# Design review of an antibody Fv against a HicB-like antitoxin

The target was a protein from Pseudomonadota containing a HicB-like antitoxin domain, of the kind found in toxin-antitoxin systems. Its binding site spanned strands, helices and adjoining loops, combining nonpolar surfaces with several acidic side chains.

Target sequence: MKYLIAIDPGTDDTAFGVVVPDLPGCFSAGDTVEEAIDNAHEAAKLWLETVIDDGGTVPSASPFSALQIKDDYKGWIWAVINVDLSDYPTKQSAY

Starting Fv, heavy and light chains: VH: QVQLVQSGAEVKKPGASVKVSCKAFGYTFTSYLMHWVRQAPGQGLEWVGWIYADSGYTNYAQKFQGRVTMTRDTSISTAYMELSRLRSDDTAVYYCARNGKFTNALAIWGQGTMVTVSS VL: DIQMTQSPSSVSASVGDRVTIACRASESVNFLLNWYQQRPGKAPQLLIYAVSRLHSGVPSRFSGSGSGTDFTLTINSLQPEDFATYYCQQGLGEYLTFGGGTKLEIK

A model of the two together, with the target as the first chain:
Amino acid sequence: MKYLIAIDPGTDDTAFGVVVPDLPGCFSAGDTVEEAIDNAHEAAKLWLETVIDDGGTVPSASPFSALQIKDDYKGWIWAVINVDLSDYPTKQSAY
Amino acid sequence: QVQLVQSGAEVKKPGASVKVSCKAFGYTFTSYLMHWVRQAPGQGLEWVGWIYADSGYTNYAQKFQGRVTMTRDTSISTAYMELSRLRSDDTAVYYCARNGKFTNALAIWGQGTMVTVSS
Amino acid sequence: DIQMTQSPSSVSASVGDRVTIACRASESVNFLLNWYQQRPGKAPQLLIYAVSRLHSGVPSRFSGSGSGTDFTLTINSLQPEDFATYYCQQGLGEYLTFGGGTKLEIK
């Protein structure tokens, strides 16, 4: 499953911040852009696994055109993360 | 100025329900989560859940699943928390709190609403 | 659920002292560790987010450090207004969990 992430580059004295717009409450950060992206992937995976465990619905990914119009992300870096949940068992997976 | 203003104190009997409101000022209400956190007298902080103001998607702590309902009215920038089947150990101050712009840290807090459950 | 353990549960210190408060998570919380101050009769206030980043308006005598499961809040040169209870909080995944709190008493 692919989700867009928005990365706040900050300044030389601040860490990178990350928002996953389609996963409400899913945030990460890091001292480097690579660490922030890796932390975002881990945060998104846990977020999605928890929703599945609770019997919730995995959110659809928005197209970039729908997200880029938001002023909140002006000047931010966009990237894509791929979260593989194909091996994640559901609570109702007993056959 | 960013501010959260909650409804007034409530006194309830066991078995009743309570609905607390939280009105948001000074920011785009639909851009954030609204969290609810409670604190029993002399005790620590306990997270109850959150609602995403845009979609109405909710996430509740397991302890409250089945007893709590969070809603919002985007036309008046107001979030609500309803807790049902009240018992004496639900006596607490209930806070609404908004996340930060790029963090789930609770950057803005309401003043709190005292809910007292007594027979 | 990720459990958060704070130590000590209370501490007495004098104005000008350096105070350290520990927070331990039952599993890694990465950078999603926050600190709050609560003065008696008041709502909590955010001090530090993402382990070490000071919230707007927080004095530089507050600092946070740590990684993985072990985190520390430090108050350098303790002031009278720092008398409060301090909470750590994790927000990894969809659940938030608070530590039990540390009450800081002056003298």
């Amino acid at each position: 499953m692919k989700y867009l992430i928005a990365i706040d580059p900050g300044t030389d004295d601040t860490a990178f911040g990350v928002v996953v717009p389609d996963l409400p409450g899913c945030f990460s950060a890091g001292d480097t852009v690579e660490e922030a992206i890796d932390n975002a992937h881990e945060a998104a995976k846990l977020w999605l696994e928890t929703v599945i465990d609770d019997g919730g619905t995995v959110p659809s990914a928005s197209p970039f055109s729908a997200l880029q119009i938001k002023d909140d992300y002006k000047g931010w870096i966009w990237a894509v993360i791929n979260v593989d949940l194909s091996d994640y068992p559901t609570k109702q997976s007993a056959y | 100025q960013v501010q959260l203003v909650q409804s007034g104190a409530e006194v309830k009997k066991p078995g009743a329900s309570v609905k607390v409101s939280c009105k948001a000022f000074g920011y785009t209400f639909t851009s954030y989560l609204m969290h609810w956190v409670r604190q029993a007298p002399g005790q620590g902080l306990e997270w109850v859940g959150w609602i995403y103001a845009d979609s109405g998607y909710t996430n509740y702590a397991q302890k409250f699943q089945g007893r709590v309902t969070m809603t919002r009215d985007t036309s008046i920038s107001t979030a609500y928390m309803e807790l049902s089947r009240l018992r004496s150990d639900d006596t607490a101050v209930y806070y609404c709190a908004r996340n930060g712009k790029f963090t789930n840290a609770l950057a803005i807090w309401g003043q709190g609403t005292m809910v007292t459950v007594s027979s | 659920d990720i459990q958060m353990t704070q130590s000590p549960s209370s501490v007495s210190a004098s104005v000008g002292d350096r105070v350290t408060i520990a927070c331990r998570a039952s599993e890694s919380v990465n950078f999603l560790l926050n600190w709050y101050q609560q003065r008696p009769g008041k709502a909590p206030q955010l001090l530090i987010y993402a382990v070490s980043r000071l919230h707007s308006g927080v004095p530089s005598r507050f600092s946070g450090s740590g990684s993985g499961t072990d985190f520390t809040l430090t108050i350098n040169s303790l002031q009278p207004e720092d008398f409060a209870t301090y909470y750590c909080q994790q927000g990894l995944g969809e659940y938030l969990t608070f530590g039990g709190g540390t009450k800081l008493e002056i003298k």

Numbering runs sequentially along each chain and follows no antibody scheme. The target's strands contributed Asp8, Gly17 to Val19 and Phe27 to Gly30 to the site. Its helices supplied residues including Glu35, Leu46, Trp47, Thr50 and Asp54, while loops added Pro24, Gly25, Asp31, Asp72 and Trp76. All structures and outcomes here were computed from predictions of the binding interface, and none was measured.

## Design 1: light Arg53 to Phe

With light Arg53 changed to Phe, the binder was predicted to hold the target about as well as before. In CDR-L2, arginine had touched target Ala15 and hydrogen bonded to its backbone. Phenylalanine lost that bond but lay along target Asp13, Thr14 and Ala15, so broader contact may have offset the loss. The starting design was retained.

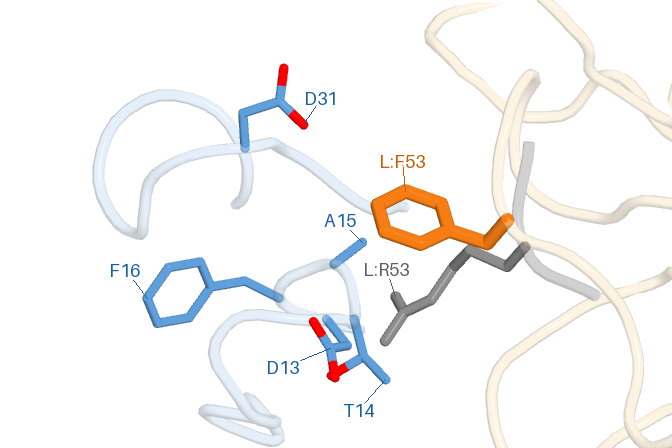
Light Arg53 to Phe beside target Asp13, Thr14 and Ala15, with the old side chain in gray, the new one in orange and target residues in blue. In every panel, a dashed line is a polar contact in that particular model; some don't hold up in repeat predictions, and the text doesn't count them.

## Design 2: heavy Phe102 to Trp

The heavy Phe102 to Trp variant gained a great deal of predicted affinity. Phenylalanine in CDR-H3 had rested against target Val19 and Trp76. Tryptophan kept the Trp76 contact, exchanged Val19 for target Gly17 and Asp8, and hydrogen bonded to Asp8. Its larger ring carries an NH donor, which probably suited a nonpolar surface bordered by a carboxylate.

Nearby, heavy Ser31 gained a hydrogen bond to target Asp72, and heavy Lys101 shifted from target Asp72 to Trp76. This became the best design so far, and Trp102 was carried forward.

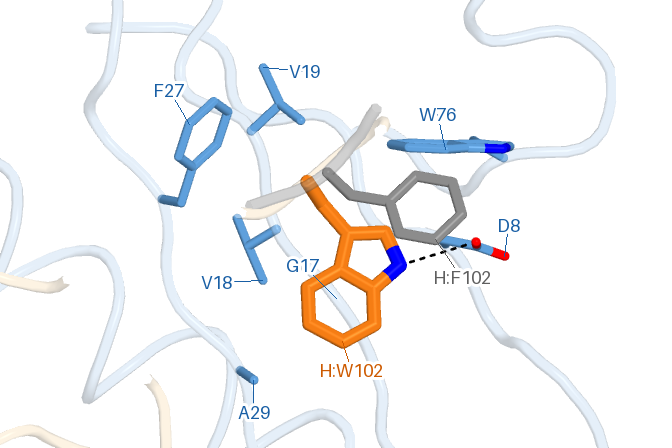
Heavy Phe102 to Trp among target Asp8, Gly17, Val19 and Trp76.

## Design 3: heavy Asp54 to Glu

For the heavy Asp54 to Glu variant, the modelled strength of binding stayed about level. Both acids formed a salt bridge from CDR-H2 to target Lys70, suggesting that the pairing could accommodate an extra methylene group without profiting from it. The substitution was not kept.

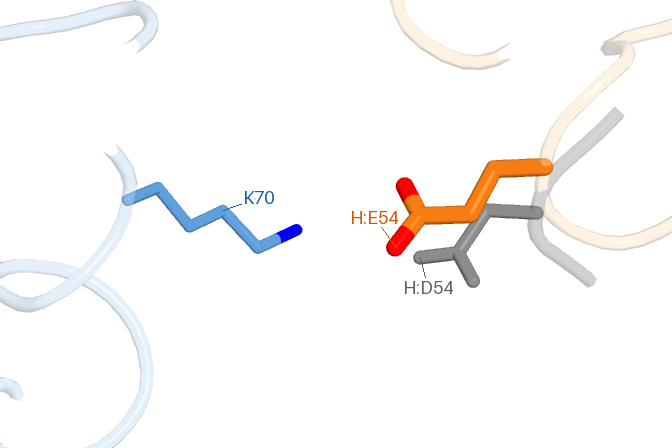
Heavy Asp54 to Glu beside target Lys70.

## Design 4: heavy Asn104 to Phe

The bottom line on heavy Asn104 to Phe was poorer predicted binding. In the best design so far, this CDR-H3 asparagine leaned on target Phe27 and hydrogen bonded to the backbone of target Gly25. Phenylalanine touched both residues but had no polar group to make the bond. Nonpolar contact apparently could not replace it, and Asn104 stayed.

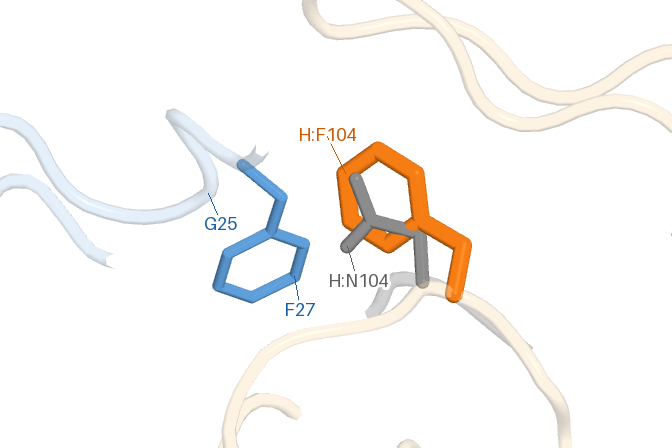
Heavy Asn104 to Phe next to target Gly25 and Phe27.

## Design 5: light Phe31 to Lys

Introducing light Phe31 to Lys brought no real shift in computed binding. The CDR-L1 ring had covered target Ala29, Gly30 and Glu35, whereas lysine gave up that packing for a salt bridge with target Asp31. On this acidic part of the site, the two kinds of interaction seemed to be worth about the same. Phenylalanine was retained.

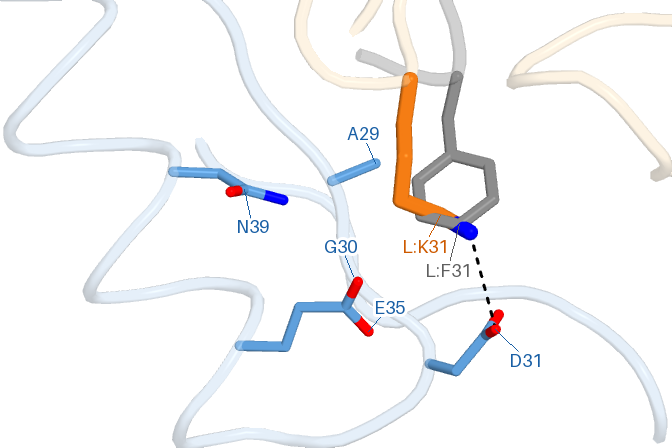
Light Phe31 to Lys near target Ala29, Gly30, Asp31 and Glu35.

## Design 6: heavy Asn99 to Gln

With heavy Asn99 changed to Gln, the binder was expected to bind far less avidly. Asparagine in CDR-H3 had only grazed target Phe27, and the longer glutamine pressed against it. Heavy Leu33 also gained contact with target Pro24, and heavy Lys101 bonded to the backbone of target Asp72.

These added contacts did not explain the loss. One possibility was that a longer side chain strained the loop. Asn99 was kept.

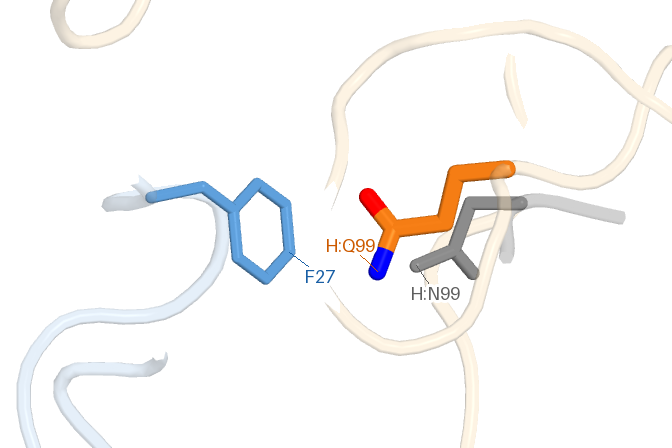
Heavy Asn99 to Gln beside target Phe27.

## Design 7: light Glu94 to Leu

The light Glu94 to Leu variant gained affinity in the prediction. Glutamate in CDR-L3 had touched target Thr50 while holding its negative charge close to target Asp54. Leucine removed that charge, kept the Thr50 contact and also reached target Trp47. Relief of repulsion and a better match to the nonpolar helical surface probably both helped. Leu94 joined heavy Trp102 in the best design so far.

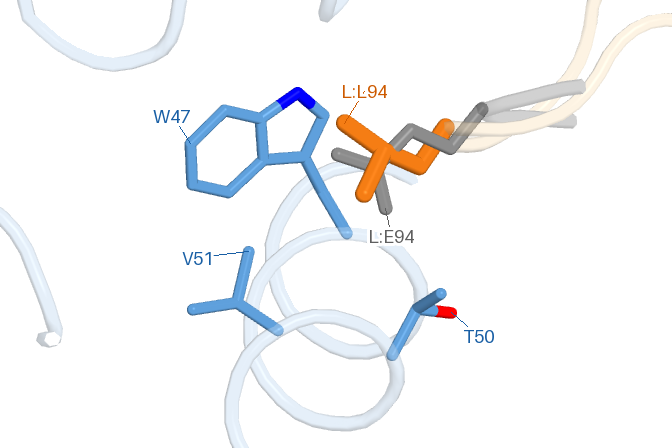
Light Glu94 to Leu against target Trp47, Thr50 and Val51.

## Design 8: heavy Lys101 to Arg

For the heavy Lys101 to Arg variant, predicted binding strength was essentially unchanged. Lysine in CDR-H3 had lain against target Trp76. Arginine did too, adding a salt bridge with target Asp8 and a hydrogen bond to the backbone of target Asp72. Polar groups must shed water to pair, a cost that may have cancelled the benefit. Lys101 remained.

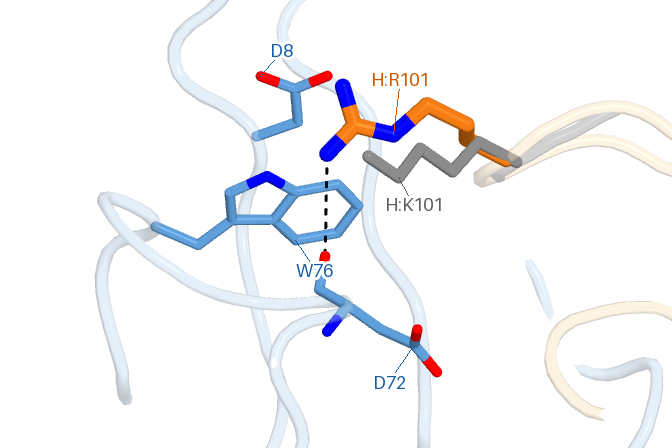
Heavy Lys101 to Arg with target Asp8, Asp72 and Trp76.

## Design 9: heavy Tyr52 to Thr, light Leu32 to Ser and light Arg53 to Ser

The net result of heavy Tyr52 to Thr, light Leu32 to Ser and light Arg53 to Ser was improved predicted binding. Threonine in CDR-H2 preserved the tyrosine's contact with target Pro24. In CDR-L1, leucine had met target Phe27 and Ser28, while serine only brushed Phe27. Light Arg53 had touched target Thr14 and Ala15, bonded to the Asp13 backbone and formed a salt bridge with target Asp31. Its replacement made no lasting contact.

The lost contacts did not account for the gain. Smaller side chains may have let the Fv settle more comfortably, but no single substitution could be credited. All three were carried forward in the best design so far.

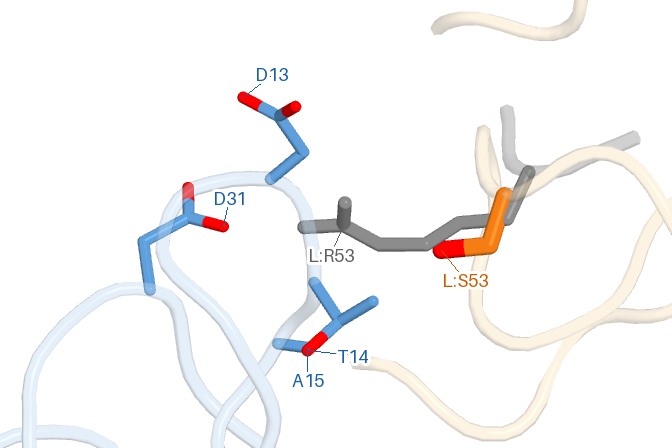
Light Arg53 to Ser near target Asp13, Thr14, Ala15 and Asp31.

## Design 10: heavy Ser31 to Tyr, heavy Thr103 to Tyr and light Asn30 to Pro

Introducing heavy Ser31 to Tyr, heavy Thr103 to Tyr and light Asn30 to Pro produced a decline in modelled binding. In CDR-H1, tyrosine replaced serine's hydrogen bond to target Asp72 with simple packing. Heavy position 103 in CDR-H3 still scarcely reached target Phe27, and proline in CDR-L1 touched target Asn39 as asparagine had. The missing hydrogen bond was a plausible cause, although added bulk or a stiffer backbone could also have mattered. None of the three was kept.

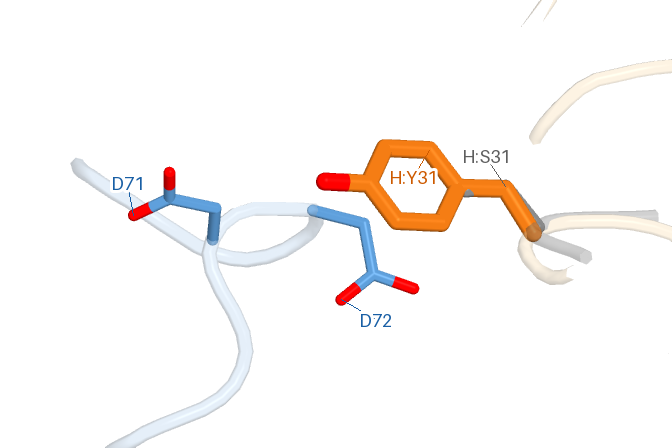
Heavy Ser31 to Tyr beside target Asp71 and Asp72.

## Design 11: heavy Thr103 to Val

With heavy Thr103 changed to Val, the binder was predicted to bind less avidly. Both residues made only marginal contact with target Phe27, so the interface offered no explanation. Valine has nearly the shape of threonine but lacks its hydroxyl, which may have helped support the CDR-H3 conformation. Thr103 stayed.

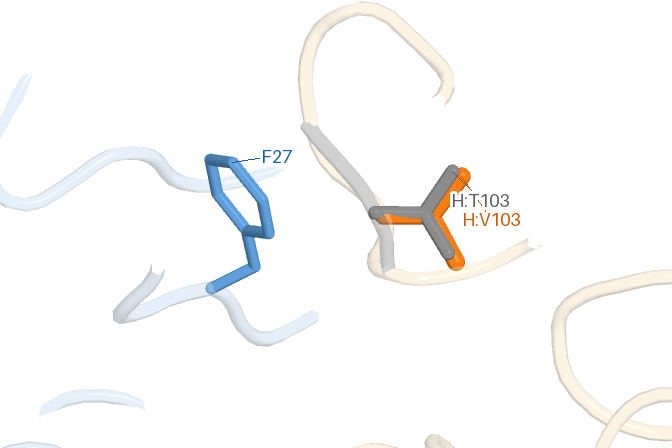
Heavy Thr103 to Val near target Phe27.

## Design 12: heavy Trp102 to Met

The heavy Trp102 to Met variant suffered a large loss of computed affinity. Methionine still touched target Asp8, Gly17 and Trp76 and met Val19 in place of Ala29, but the hydrogen bond to Asp8 was gone. A new contact between heavy Lys101 and target Trp76 did not compensate. Together with the earlier phenylalanine, this suggested that the position needed the broad, rigid indole and its donor more than hydrophobicity alone. Trp102 was retained.

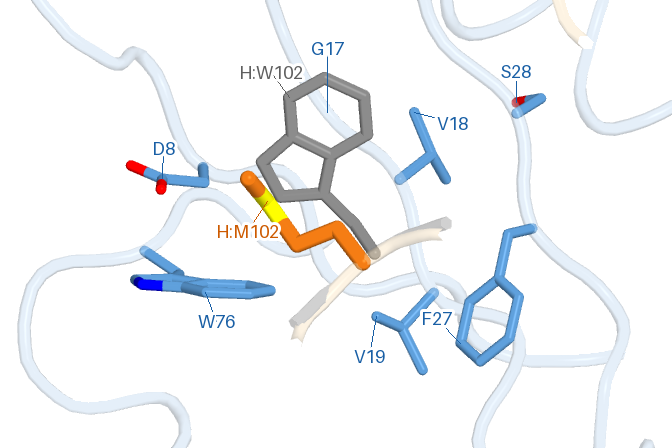
Heavy Trp102 to Met among target Asp8, Gly17, Val19 and Trp76.

## Design 13: heavy Thr52 to Asp, heavy Asn104 to Asp and light Phe31 to Tyr

For the variant combining heavy Thr52 to Asp, heavy Asn104 to Asp and light Phe31 to Tyr, predicted binding strength fell. Heavy Asp52 kept the contact with target Pro24. Heavy Asp104 stayed against target Phe27 but lost the bond to the Gly25 backbone. Light Tyr31 retained most of the ring's packing and added hydrogen bonds to target Asp31 and Glu35, while heavy Lys101 picked up target Trp76.

Aspartate lacks asparagine's amide donor, and extra negative charge may have suited this acidic target poorly. The combination could not separate these effects, and it was set aside.

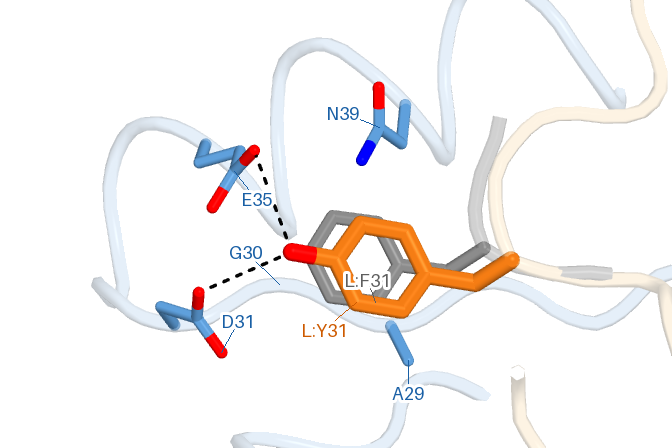
Light Phe31 to Tyr, one of the combined substitutions, beside target Ala29, Gly30, Asp31 and Glu35.

## Design 14: light Phe31 to Tyr

The upshot of light Phe31 to Tyr alone was that predicted binding was about the same. Both rings covered target Ala29, Gly30, Asp31 and Glu35, and tyrosine also hydrogen bonded to the two acids, perhaps merely replacing bonds to water. This pointed to one or both heavy-chain aspartates as the likely source of the previous decline. Phenylalanine stayed.

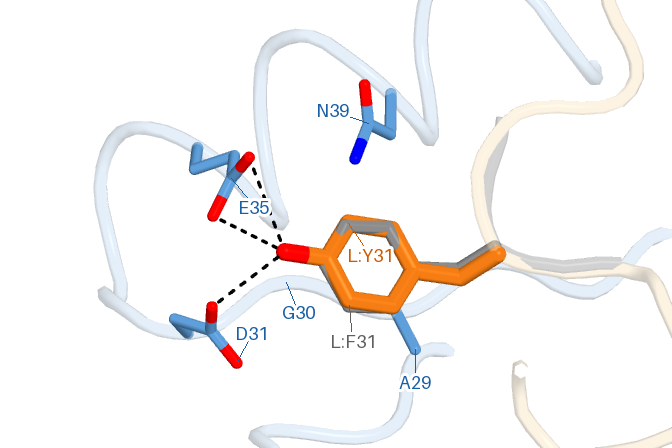
Light Phe31 to Tyr with target Ala29, Gly30, Asp31, Glu35 and Asn39.

## Design 15: light Gly93 to Ala

Introducing light Gly93 to Ala gave no appreciable change in expected binding. This CDR-L3 position only skimmed target Leu46 with either residue, so the methyl group seemed to be tolerated without filling useful space. Elsewhere, heavy Lys101 gained contact with target Trp76, as did light Tyr95 with target Asp54. Gly93 was kept.

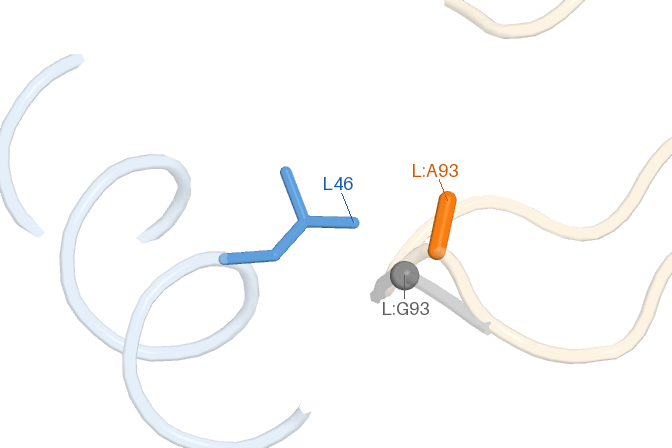
Light Gly93 to Ala near target Leu46.

## Design 16: heavy Asn99 to Arg

With heavy Asn99 changed to Arg, the modelled binder held the target less avidly. Arginine made fuller contact with target Phe27 than asparagine had, while heavy Lys101 met target Trp76 and light Tyr95 met target Asp54. As with glutamine, more contact accompanied a worse result. The loop may have depended on the short amide, though size alone was an incomplete explanation because the smaller glutamine had caused the larger drop. Asn99 remained.

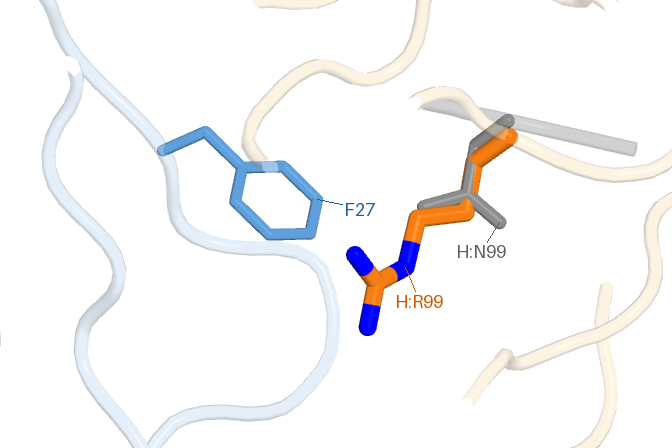
Heavy Asn99 to Arg beside target Phe27.

## Design 17: heavy Thr103 to Trp

The heavy Thr103 to Trp variant lost predicted affinity by a wide margin. Despite its size, tryptophan hardly engaged target Phe27, just like threonine, leaving the loss unexplained by target contacts. Considered alongside valine and the combination containing tyrosine, it suggested that CDR-H3 needed a small, polar residue here to hold its shape. The substitution was not kept.

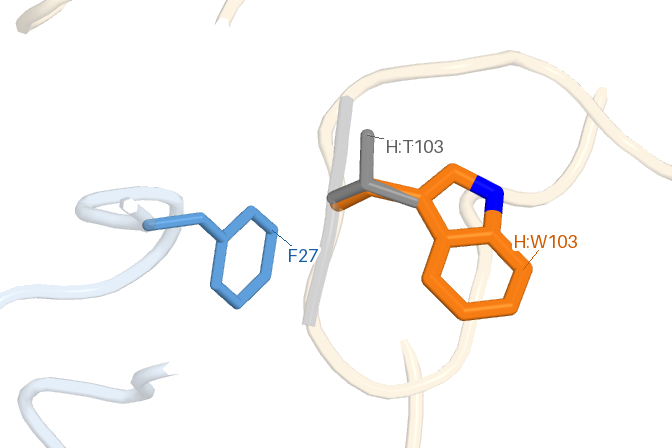
Heavy Thr103 to Trp near target Phe27.

## The final design

Design 9 was the best overall and was predicted to bind far better than the start, with a confidently modelled interface. It carried heavy Tyr52 to Thr and Phe102 to Trp, together with light Leu32 to Ser, Arg53 to Ser and Glu94 to Leu.

Final Fv: VH: QVQLVQSGAEVKKPGASVKVSCKAFGYTFTSYLMHWVRQAPGQGLEWVGWITADSGYTNYAQKFQGRVTMTRDTSISTAYMELSRLRSDDTAVYYCARNGKWTNALAIWGQGTMVTVSS VL: DIQMTQSPSSVSASVGDRVTIACRASESVNFSLNWYQQRPGKAPQLLIYAVSSLHSGVPSRFSGSGSGTDFTLTINSLQPEDFATYYCQQGLGLYLTFGGGTKLEIK

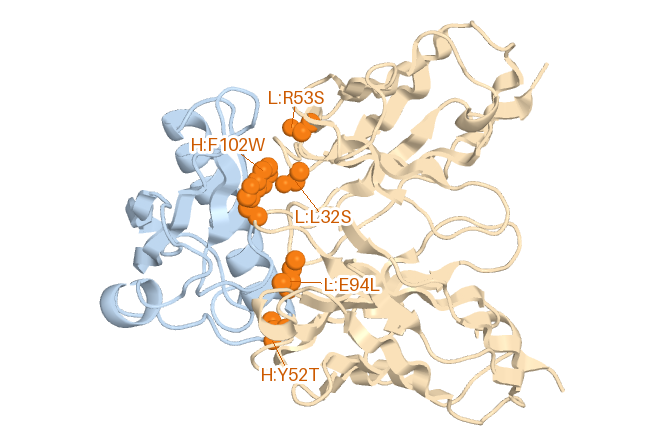
The whole final complex, with the target in pale blue, the binder in pale orange and side chains that differ from the start as orange spheres.

## What this target wants from a binder

The predictions most strongly favored tryptophan at heavy 102, packed against target Gly17, Ala29 and Trp76 and hydrogen bonded to Asp8. On the helical side they favored a nonpolar residue at light 94, where leucine met target Trp47, Thr50 and Val51, flanked by light Leu92 on target Ala43 and Leu46 and light Tyr95 on target Thr50 and Asp54. They also favored asparagine at heavy 104 for its bond to the target Gly25 backbone and, less certainly, serine at heavy 31 for its bond to target Asp72.

Smaller residues at heavy 52, light 32 and light 53 were favored as a group. Light 31 accepted Phe, Tyr or Lys, heavy 101 accepted Lys or Arg, and heavy 54 accepted either acid.

The predictions argued against an acid facing target Asp54, against replacing heavy Trp102 or Asn104, and against assuming that added contacts mean tighter binding. They also favored keeping the small, polar heavy Asn99 and Thr103, which made little contact with the target yet fared worse with every replacement tried.